Engineer: The target is large ribosomal subunit protein uL24 from Sulfurimonas denitrificans.

Target sequence: MAKFKFKKGDTVEIIAGDDRGTKATVLAVLPKKNKVIVEGCKIVKKAIKPTEENTKGGHLNKEMPIDVSNVRKVEA

Starting antibody Fv: VH: QVQLVQSGAEVKKPGASVKVSCKASGYTFTGRFMHWVRQAPGQGLEWMGRIMPHSGKTKYAPRLQDRVTMTRDTSTSTVYMELSSLRSEDTAVYYCARSSFRSPAYWGQGTTVTVSS VL: DVVMTQSPLSLPVTLGQPASISCKSSQSLLTDYGLTYLNWFQQRPGQSPRRLIYEASNRDSGVPDRFSGSGSGTDFTLKISRVEAEDVGVYYCMQSFQLPFTFGQGTRLEIK

Backbone model:
Amino acid sequence: MAKFKFKKGDTVEIIAGDDRGTKATVLAVLPKKNKVIVEGCKIVKKAIKPTEENTKGGHLNKEMPIDVSNVRKVEA
Amino acid sequence: QVQLVQSGAEVKKPGASVKVSCKASGYTFTGRFMHWVRQAPGQGLEWMGRIMPHSGKTKYAPRLQDRVTMTRDTSTSTVYMELSSLRSEDTAVYYCARSSFRSPAYWGQGTTVTVSS
Amino acid sequence: DVVMTQSPLSLPVTLGQPASISCKSSQSLLTDYGLTYLNWFQQRPGQSPRRLIYEASNRDSGVPDRFSGSGSGTDFTLKISRVEAEDVGVYYCMQSFQLPFTFGQGTRLEIK
């Protein structure tokens, strides 16, 4: 039974894509999808509509899942 | 243990700039976001922005993005927040705080900035 | 921006009695991957803020177990099971779901 090599709170380095070289922490693991969520990495910017509660709208900036092949664990 | 020590109080005139420092110890400086949060007298908390010390990448609150600059010096484990074109409403205590799980977890002691003519 | 609305804004409490603080967000703080980015902070008089709760219900290390957070979606509650004198201060909720991060206006807890 393979053990997922990342856990929440681990420090990792992004090794591919636009965030390559960034060291940051794992916010969540998605073992079934072989992905992790890394704080501040793979941010998708999406405009949100104004509502009665949020009259100005804004931008949704959230971390998208990153395939584990694109990260490596680093010493804390 | 995590420790954040900020520079001392500042008194500024309107139109000037201020640069507050935050020296970090007790953790790997480059792997965690540093937030800046301010609190005007008798008021609540306002998130100003964050910096990733490893890359120097920043995100600022839109209300402040034209006037705020955050930088770091990895050799001294220090982050800086500079606010320009100061106004009286910028009078506040300015806090640095290290991120843990996407929010400010460990806070510096605060730096009082007073803007008065 | 996500608007965070706390109630009550002033909360006088008798020592040893429970206290409850409500926080409502203008949109859901729940991510696709099941985390809810709602945080609670305590600011004692004259001190820096201290985080009590992250991800809606997780206590930070060193936070007494009389503090608990609950809720999901847009409605959140911080509970103190038995208020102690040291609990006096202002309590803030904060969303860290989307930028800019925003705080509630604060709830001042006082001993009556």
């Amino acid at each position: 039974m393979a053990k997922f090599k990342f856990k929440k709170g681990d420090t990792v380095e992004i090794i591919a894509g636009d965030d390559r070289g960034t060291k940051a922490t794992v916010l969540a693991v998605l073992p079934k999808k072989n992905k992790v969520i890394v704080e501040g990495c793979k941010i998708v910017k999406k405009a949100i509509k104004p509502t009665e509660e949020n009259t100005k709208g804004g931008h949704l900036n959230k971390e998208m899942p990153i395939d584990v092949s694109n990260v490596r664990k680093v010493e804390a | 243990q995590v420790q954040l020590v900020q520079s001392g109080a500042e008194v500024k005139k309107p139109g000037a700039s201020v640069k507050v420092s935050c020296k970090a110890s007790g953790y790997t400086f480059t792997g965690r976001f540093m937030h800046w949060v301010r609190q005007a007298p008798g008021q609540g908390l306002e998130w100003m922005g964050r910096i990733m010390p490893h890359s120097g990448k920043t995100k600022y609150a839109p209300r402040l993005q034209d006037r705020v600059t955050m930088t770091r010096d990895t050799s001294t484990s220090t982050v800086y927040m500079e606010l320009s074109s100061l106004r009286s409403e910028d009078t506040a205590v300015y806090y640095c705080a290290r991120s843990s799980f996407r929010s400010p977890a460990y806070w510096g002691q605060g730096t009082t900035v007073t803007v008065s003519s | 921006d996500v608007v965070m609305t706390q109630s009550p804004l002033s909360l006088p409490v008798t020592l040893g009695q429970p206290a409850s603080i409500s926080c409502k967000s203008s949109q859901s703080l729940l991510t696709d991957y099941g985390l809810t980015y709602l945080n609670w902070f305590q600011q004692r008089p004259g001190q820096s803020p201290r985080r009590l709760i992250y991800e809606a219900s997780n206590r930070d290390s060193g936070v007494p177990d009389r503090f608990s957070g609950s809720g999901s979606g847009t409605d959140f509650t911080l509970k103190i099971s038995r208020v102690e004198a040291e609990d006096v201060g202002v309590y803030y909720c904060m969303q860290s779901f989307q930028l800019p991060f925003t705080f509630g206006q604060g709830t001042r807890l006082e001993i009556k």

Analyst: All structures and outcomes here are computed predictions, not laboratory measurements.

Engineer: Numbering each chain sequentially, what does heavy Thr28Ile do? The threonine rests against target Ala76 and hydrogen-bonds to its backbone.

Analyst: The mutant scores about level with the start, which remains the current lead. Isoleucine has no hydroxyl for that bond and only grazes target Glu75. Other contacts shift too, but the bond appears dispensable.

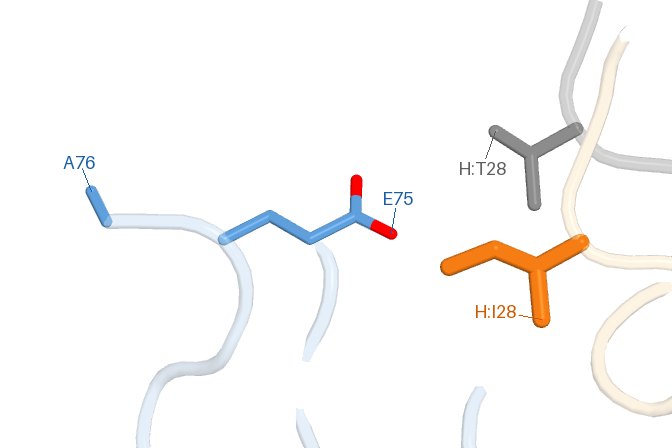
Heavy Thr28Ile beside target Glu75 and Ala76, with the old side chain gray, the new one orange and target residues blue. Only one of the repeated predictions is pictured each time, with dashes for its possible hydrogen bonds; a bond that most other predictions lack is treated as absent in the text.

Engineer: And heavy Ser99Asp/light Asn58Met? The serine hydrogen-bonds to target Glu39, while the asparagine brushes target Lys8.

Analyst: Computed binding hardly moves, so neither is kept. Aspartate puts a negative charge near Glu39, and methionine finds no stable partner. Heavy Arg50 gains a salt bridge to Glu39, which may offset the repulsion.

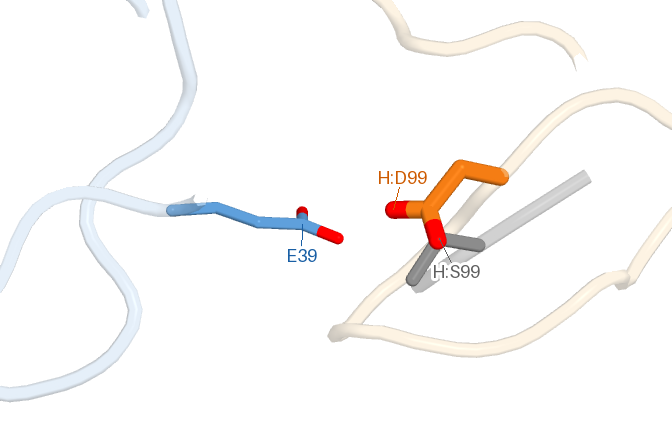
Heavy Ser99Asp beside target Glu39.

Engineer: Heavy Met52 lies against target Ala24. What happens with Met52Ala?

Analyst: It is expected neither to help nor to hurt, and methionine stays. Alanine makes no lasting contact with the target, suggesting that this bit of packing contributes little.

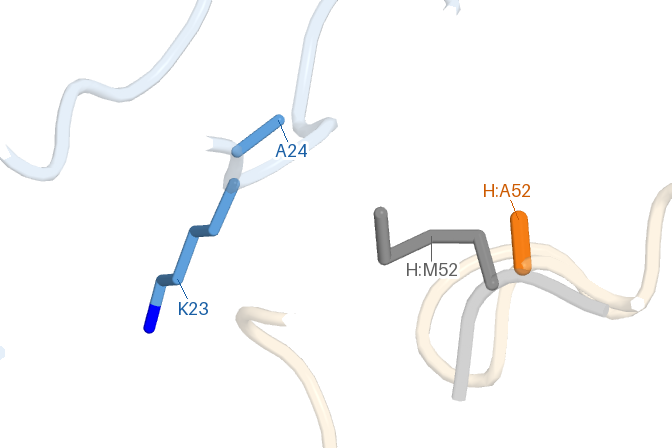
Heavy Met52Ala with target Lys23 and Ala24.

Engineer: What about heavy Gly31Asn in CDR-H1? The glycine only skims target Lys23, Ala24 and Thr25.

Analyst: This is a better predicted binder and becomes the current lead. Asparagine packs against target Thr11 and hydrogen-bonds to the backbone of target Glu75. Its amide probably supplies a polar anchor where glycine has no side chain to offer. Heavy Met52 also gains packing with target Thr22 and Lys23, though some packing elsewhere is lost.

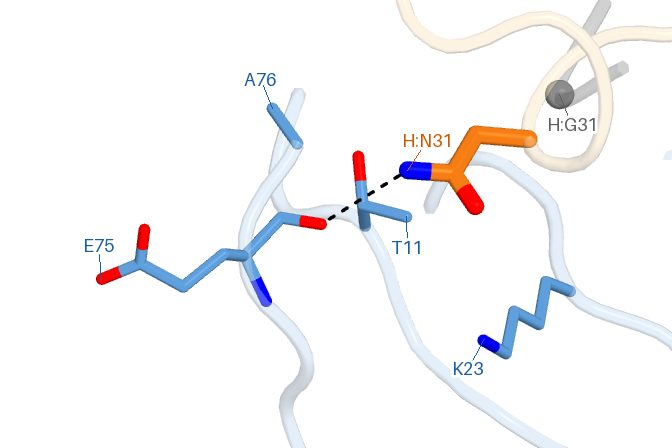
Heavy Gly31Asn among target Thr11, Lys23, Glu75 and Ala76.

Engineer: Heavy Asn31Val/light Tyr37Trp replaces that asparagine, along with a tyrosine that scarcely reaches target Leu27. How does it fare?

Analyst: It scores below the current lead and is dropped. Valine settles against target Lys23 and tryptophan against Leu27, but the asparagine's contacts with Thr11 and Glu75 disappear. The new packing may not repay the lost hydrogen bond, although either mutation could be responsible.

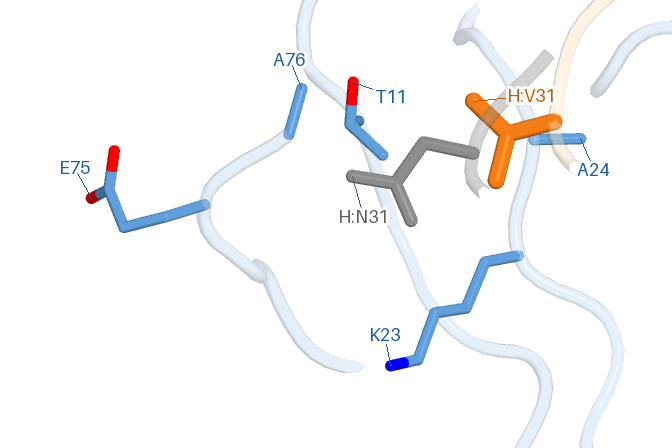
Heavy Asn31Val with target Thr11, Lys23, Ala24 and Glu75.

Engineer: Heavy Ser55 makes glancing contact with target Thr22. Does Ser55His matter?

Analyst: Predicted binding is essentially unchanged, so serine remains. Histidine both packs against Thr22 and hydrogen-bonds to it. The contacts don't explain why these additions bring no benefit.

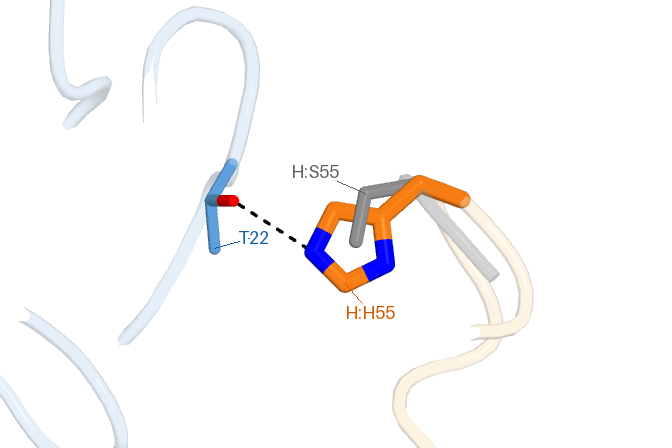
Heavy Ser55His next to target Thr22.

Engineer: In CDR-H3, heavy Arg102 lies against target Leu27, Glu39 and Glu63, with a backbone hydrogen bond to Glu39 and a salt bridge to Glu63. What does Arg102Lys do?

Analyst: Computed binding goes up, and the current lead now carries heavy Asn31 and Lys102. Lysine keeps the salt bridge and the packing with Leu27 and Glu63, while heavy Phe101 gains contact with target Thr25. A slimmer cation may fit more comfortably, but hydrogen bonds are lost here and elsewhere, so the cause is unclear.

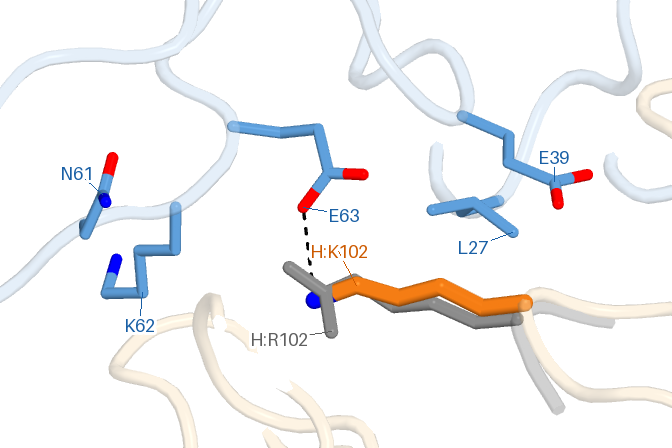
Heavy Arg102Lys with target Leu27, Glu39 and Glu63.

Engineer: How about heavy Arg32His/His54Ser? The arginine hydrogen-bonds to target Thr11, and His54 leans on target Gly21 and Lys23.

Analyst: The mutant is superior by the score, and both mutations join the current lead. His32 only brushes target Thr25, while Ser54 packs against Lys23 and hydrogen-bonds to its backbone. Heavy Thr28 regains its bond to target Ala76, and heavy Lys57 forms a salt bridge with target Asp19. Smaller side chains may let these loops seat better, but neither mutation can be credited alone.

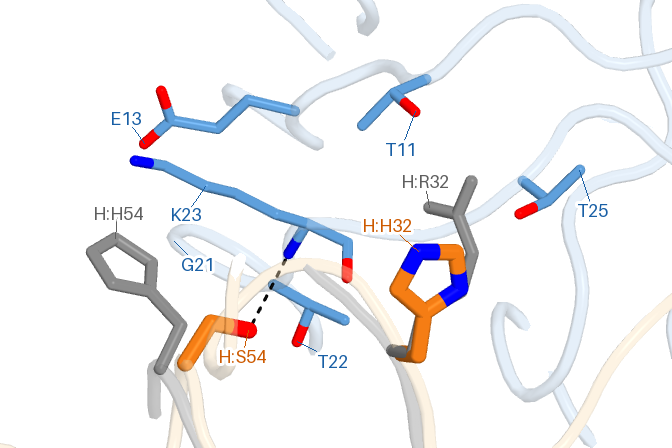
Heavy Arg32His/His54Ser with target Thr11, Gly21, Lys23 and Thr25.

Engineer: Consider heavy Lys102Arg/light Leu35Tyr. The lysine touches target Leu27 and Glu39 and pairs with Glu63, while the leucine grazes target Lys8, Leu27 and Ala28.

Analyst: That combination is expected to hurt, so the current lead stands. Arginine keeps the salt bridge but lacks the Glu39 packing, and tyrosine presses against Lys8 and Ala28. The result fits the earlier preference for lysine, though the bulkier tyrosine may also contribute.

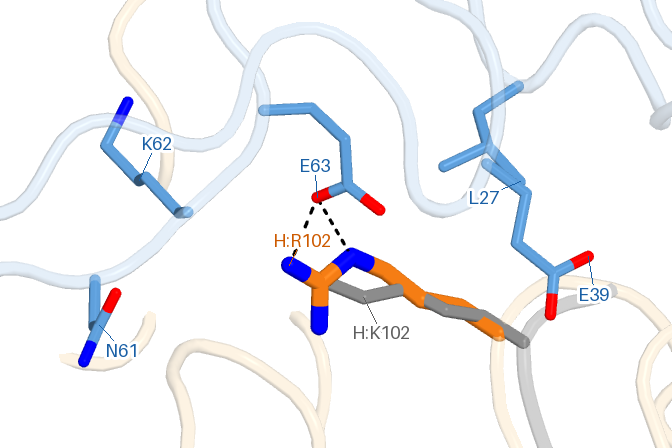
Heavy Lys102Arg near target Leu27, Glu39 and Glu63.

Engineer: Heavy Phe101 covers target Lys8 and Gly9. What comes of Phe101Leu?

Analyst: It is a comparable predicted binder, and phenylalanine is retained. Leucine still packs against Lys8, though not Gly9, so a nonpolar side chain without a ring seems sufficient.

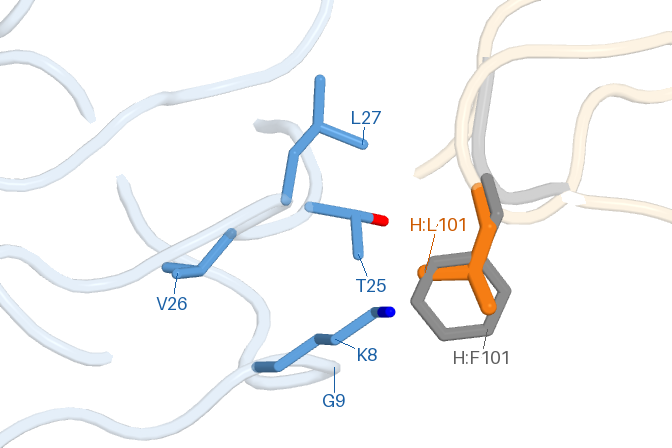
Heavy Phe101Leu with target Lys8, Gly9 and Thr25.

Engineer: And heavy Thr30Ile, where the threonine just reaches target Lys23?

Analyst: The score is about the same, and the mutation is left out. Isoleucine packs more fully against Lys23, but extra nonpolar contact there apparently adds little.

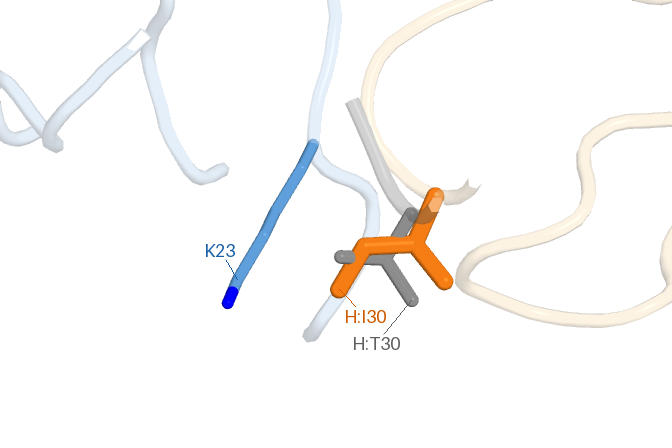
Heavy Thr30Ile beside target Lys23.

Engineer: Heavy Thr30Trp/light Tyr33Ile changes that same threonine and a CDR-L1 tyrosine lying across target Ala28, Leu30 and Ile37. What is the result?

Analyst: It is a poorer predicted binder and is set aside. Tryptophan rests on target Lys23, while isoleucine holds only Leu30. Reduced coverage of that hydrophobic patch is a plausible cause, though a cost from the large tryptophan cannot be excluded.

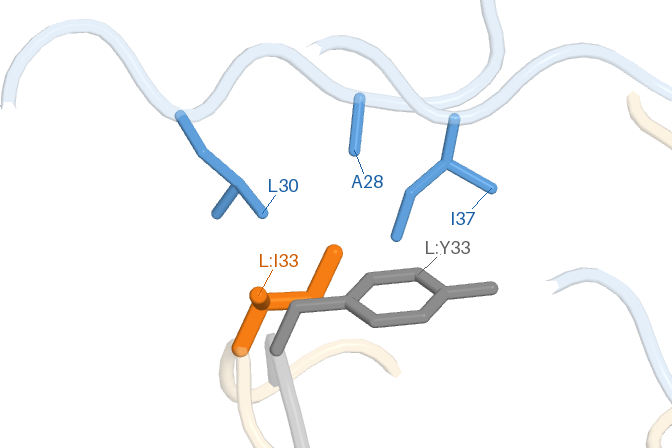
Light Tyr33Ile with target Ala28, Leu30 and Ile37.

Engineer: What about light Tyr33Phe/Glu55Arg? The tyrosine covers that patch, and the glutamate, in CDR-L2, forms a salt bridge with target Lys8.

Analyst: Computed binding goes down sharply, and neither is adopted. Phenylalanine keeps target Ala28 and Ile37 but loses Leu30. Arginine replaces the salt bridge with a positive charge close to Lys8, and heavy Phe101 slips off target Gly9. Turning attraction into repulsion is the likeliest explanation, although the charge reversal is not tested alone.

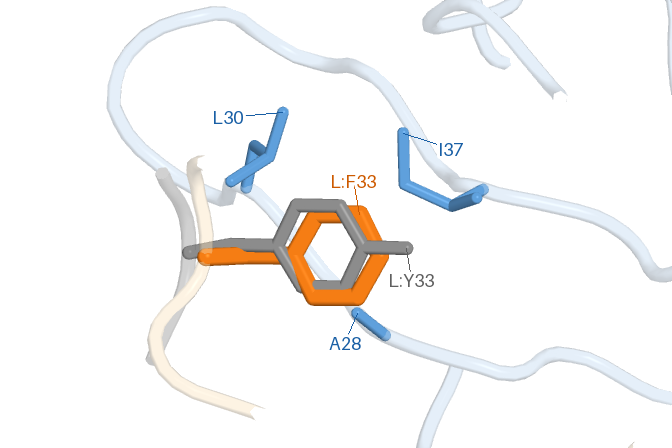
Light Tyr33Phe with target Ala28, Leu30 and Ile37.

Engineer: Light Leu35 has only faint contact with target Lys8, Leu27 and Ala28. How does Leu35Ser compare?

Analyst: It roughly ties with the current lead, which keeps its leucine. Serine has no consistent target contact, so there is probably little to lose by shortening this side chain.

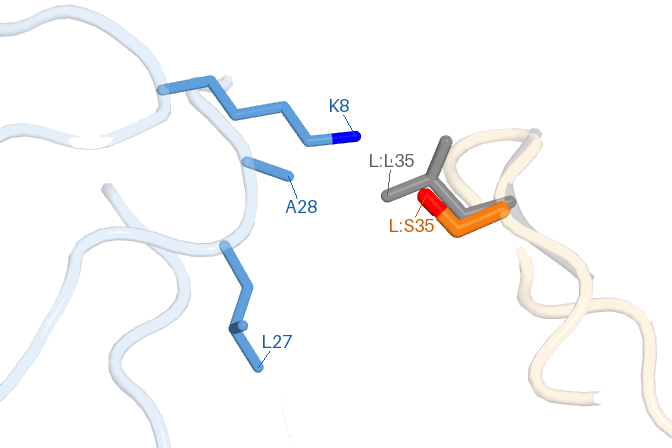
Light Leu35Ser near target Lys8, Leu27 and Ala28.

Engineer: And heavy Lys57Gly/light Phe97Leu? The lysine bonds to the backbone of target Asp18 and pairs with Asp19, while the phenylalanine sits against target Leu60 and Lys62.

Analyst: Predicted binding holds about steady, and the current lead is unchanged. Glycine gives up the lysine's contacts, leucine retains only Leu60, and light Gln98 and Leu99 lose hydrogen bonds to the target backbone. A salt bridge from light Asp32 to target Lys62 may compensate, but the contacts don't fully explain this tolerance.

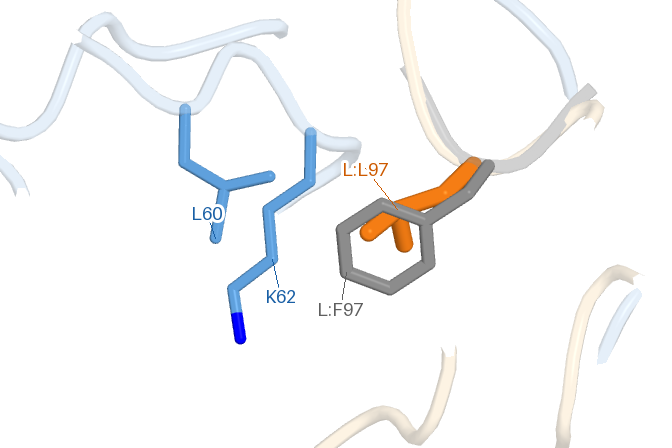
Light Phe97Leu beside target Leu60 and Lys62.

Engineer: Which design ranks highest overall?

Analyst: The one carrying heavy Gly31Asn/Arg32His/His54Ser/Arg102Lys, with the light chain unchanged. It scores far above the start, and its interface is predicted with confidence.

Its sequence: VH: QVQLVQSGAEVKKPGASVKVSCKASGYTFTNHFMHWVRQAPGQGLEWMGRIMPSSGKTKYAPRLQDRVTMTRDTSTSTVYMELSSLRSEDTAVYYCARSSFKSPAYWGQGTTVTVSS VL: DVVMTQSPLSLPVTLGQPASISCKSSQSLLTDYGLTYLNWFQQRPGQSPRRLIYEASNRDSGVPDRFSGSGSGTDFTLKISRVEAEDVGVYYCMQSFQLPFTFGQGTRLEIK

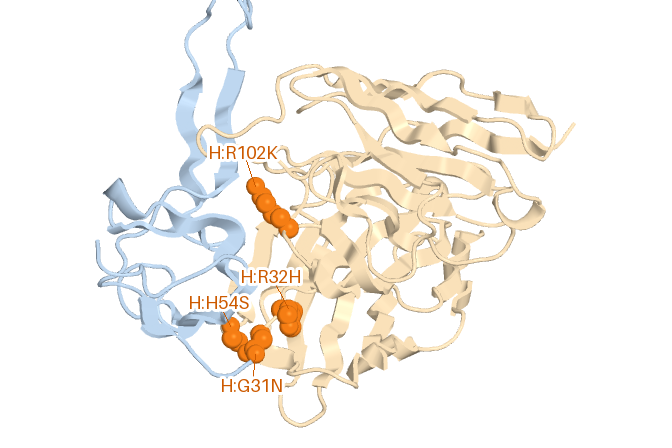
The whole final complex, with the target pale blue, the binder pale orange and side chains that differ from the start as orange spheres.

Engineer: So what does this target want from a binder?

Analyst: The predictions favor asparagine at heavy 31, reaching target Thr11 and the Glu75 backbone, and lysine over arginine at heavy 102, pairing with target Glu63. Each is supported by a single mutation. Histidine at heavy 32 and a small polar serine at heavy 54 are favored as a pair.

On the light chain, paired mutations suggest keeping tyrosine at 33 across target Ala28, Leu30 and Ile37, and an acidic residue at 55 facing target Lys8. The modelled interface also includes heavy Phe33 and Ser99 at target Glu39, and light residues 97 to 99 along the target strand from His59 to Lys62. Heavy 101 accepts either phenylalanine or leucine, while heavy 28 and 52 tolerate losing their contacts.

The predictions argue against combinations that put a positive charge beside target Lys8, uncover the hydrophobic patch or remove the amide at heavy 31. Simply adding contacts, as at heavy 30 or 55, brings no expected gain.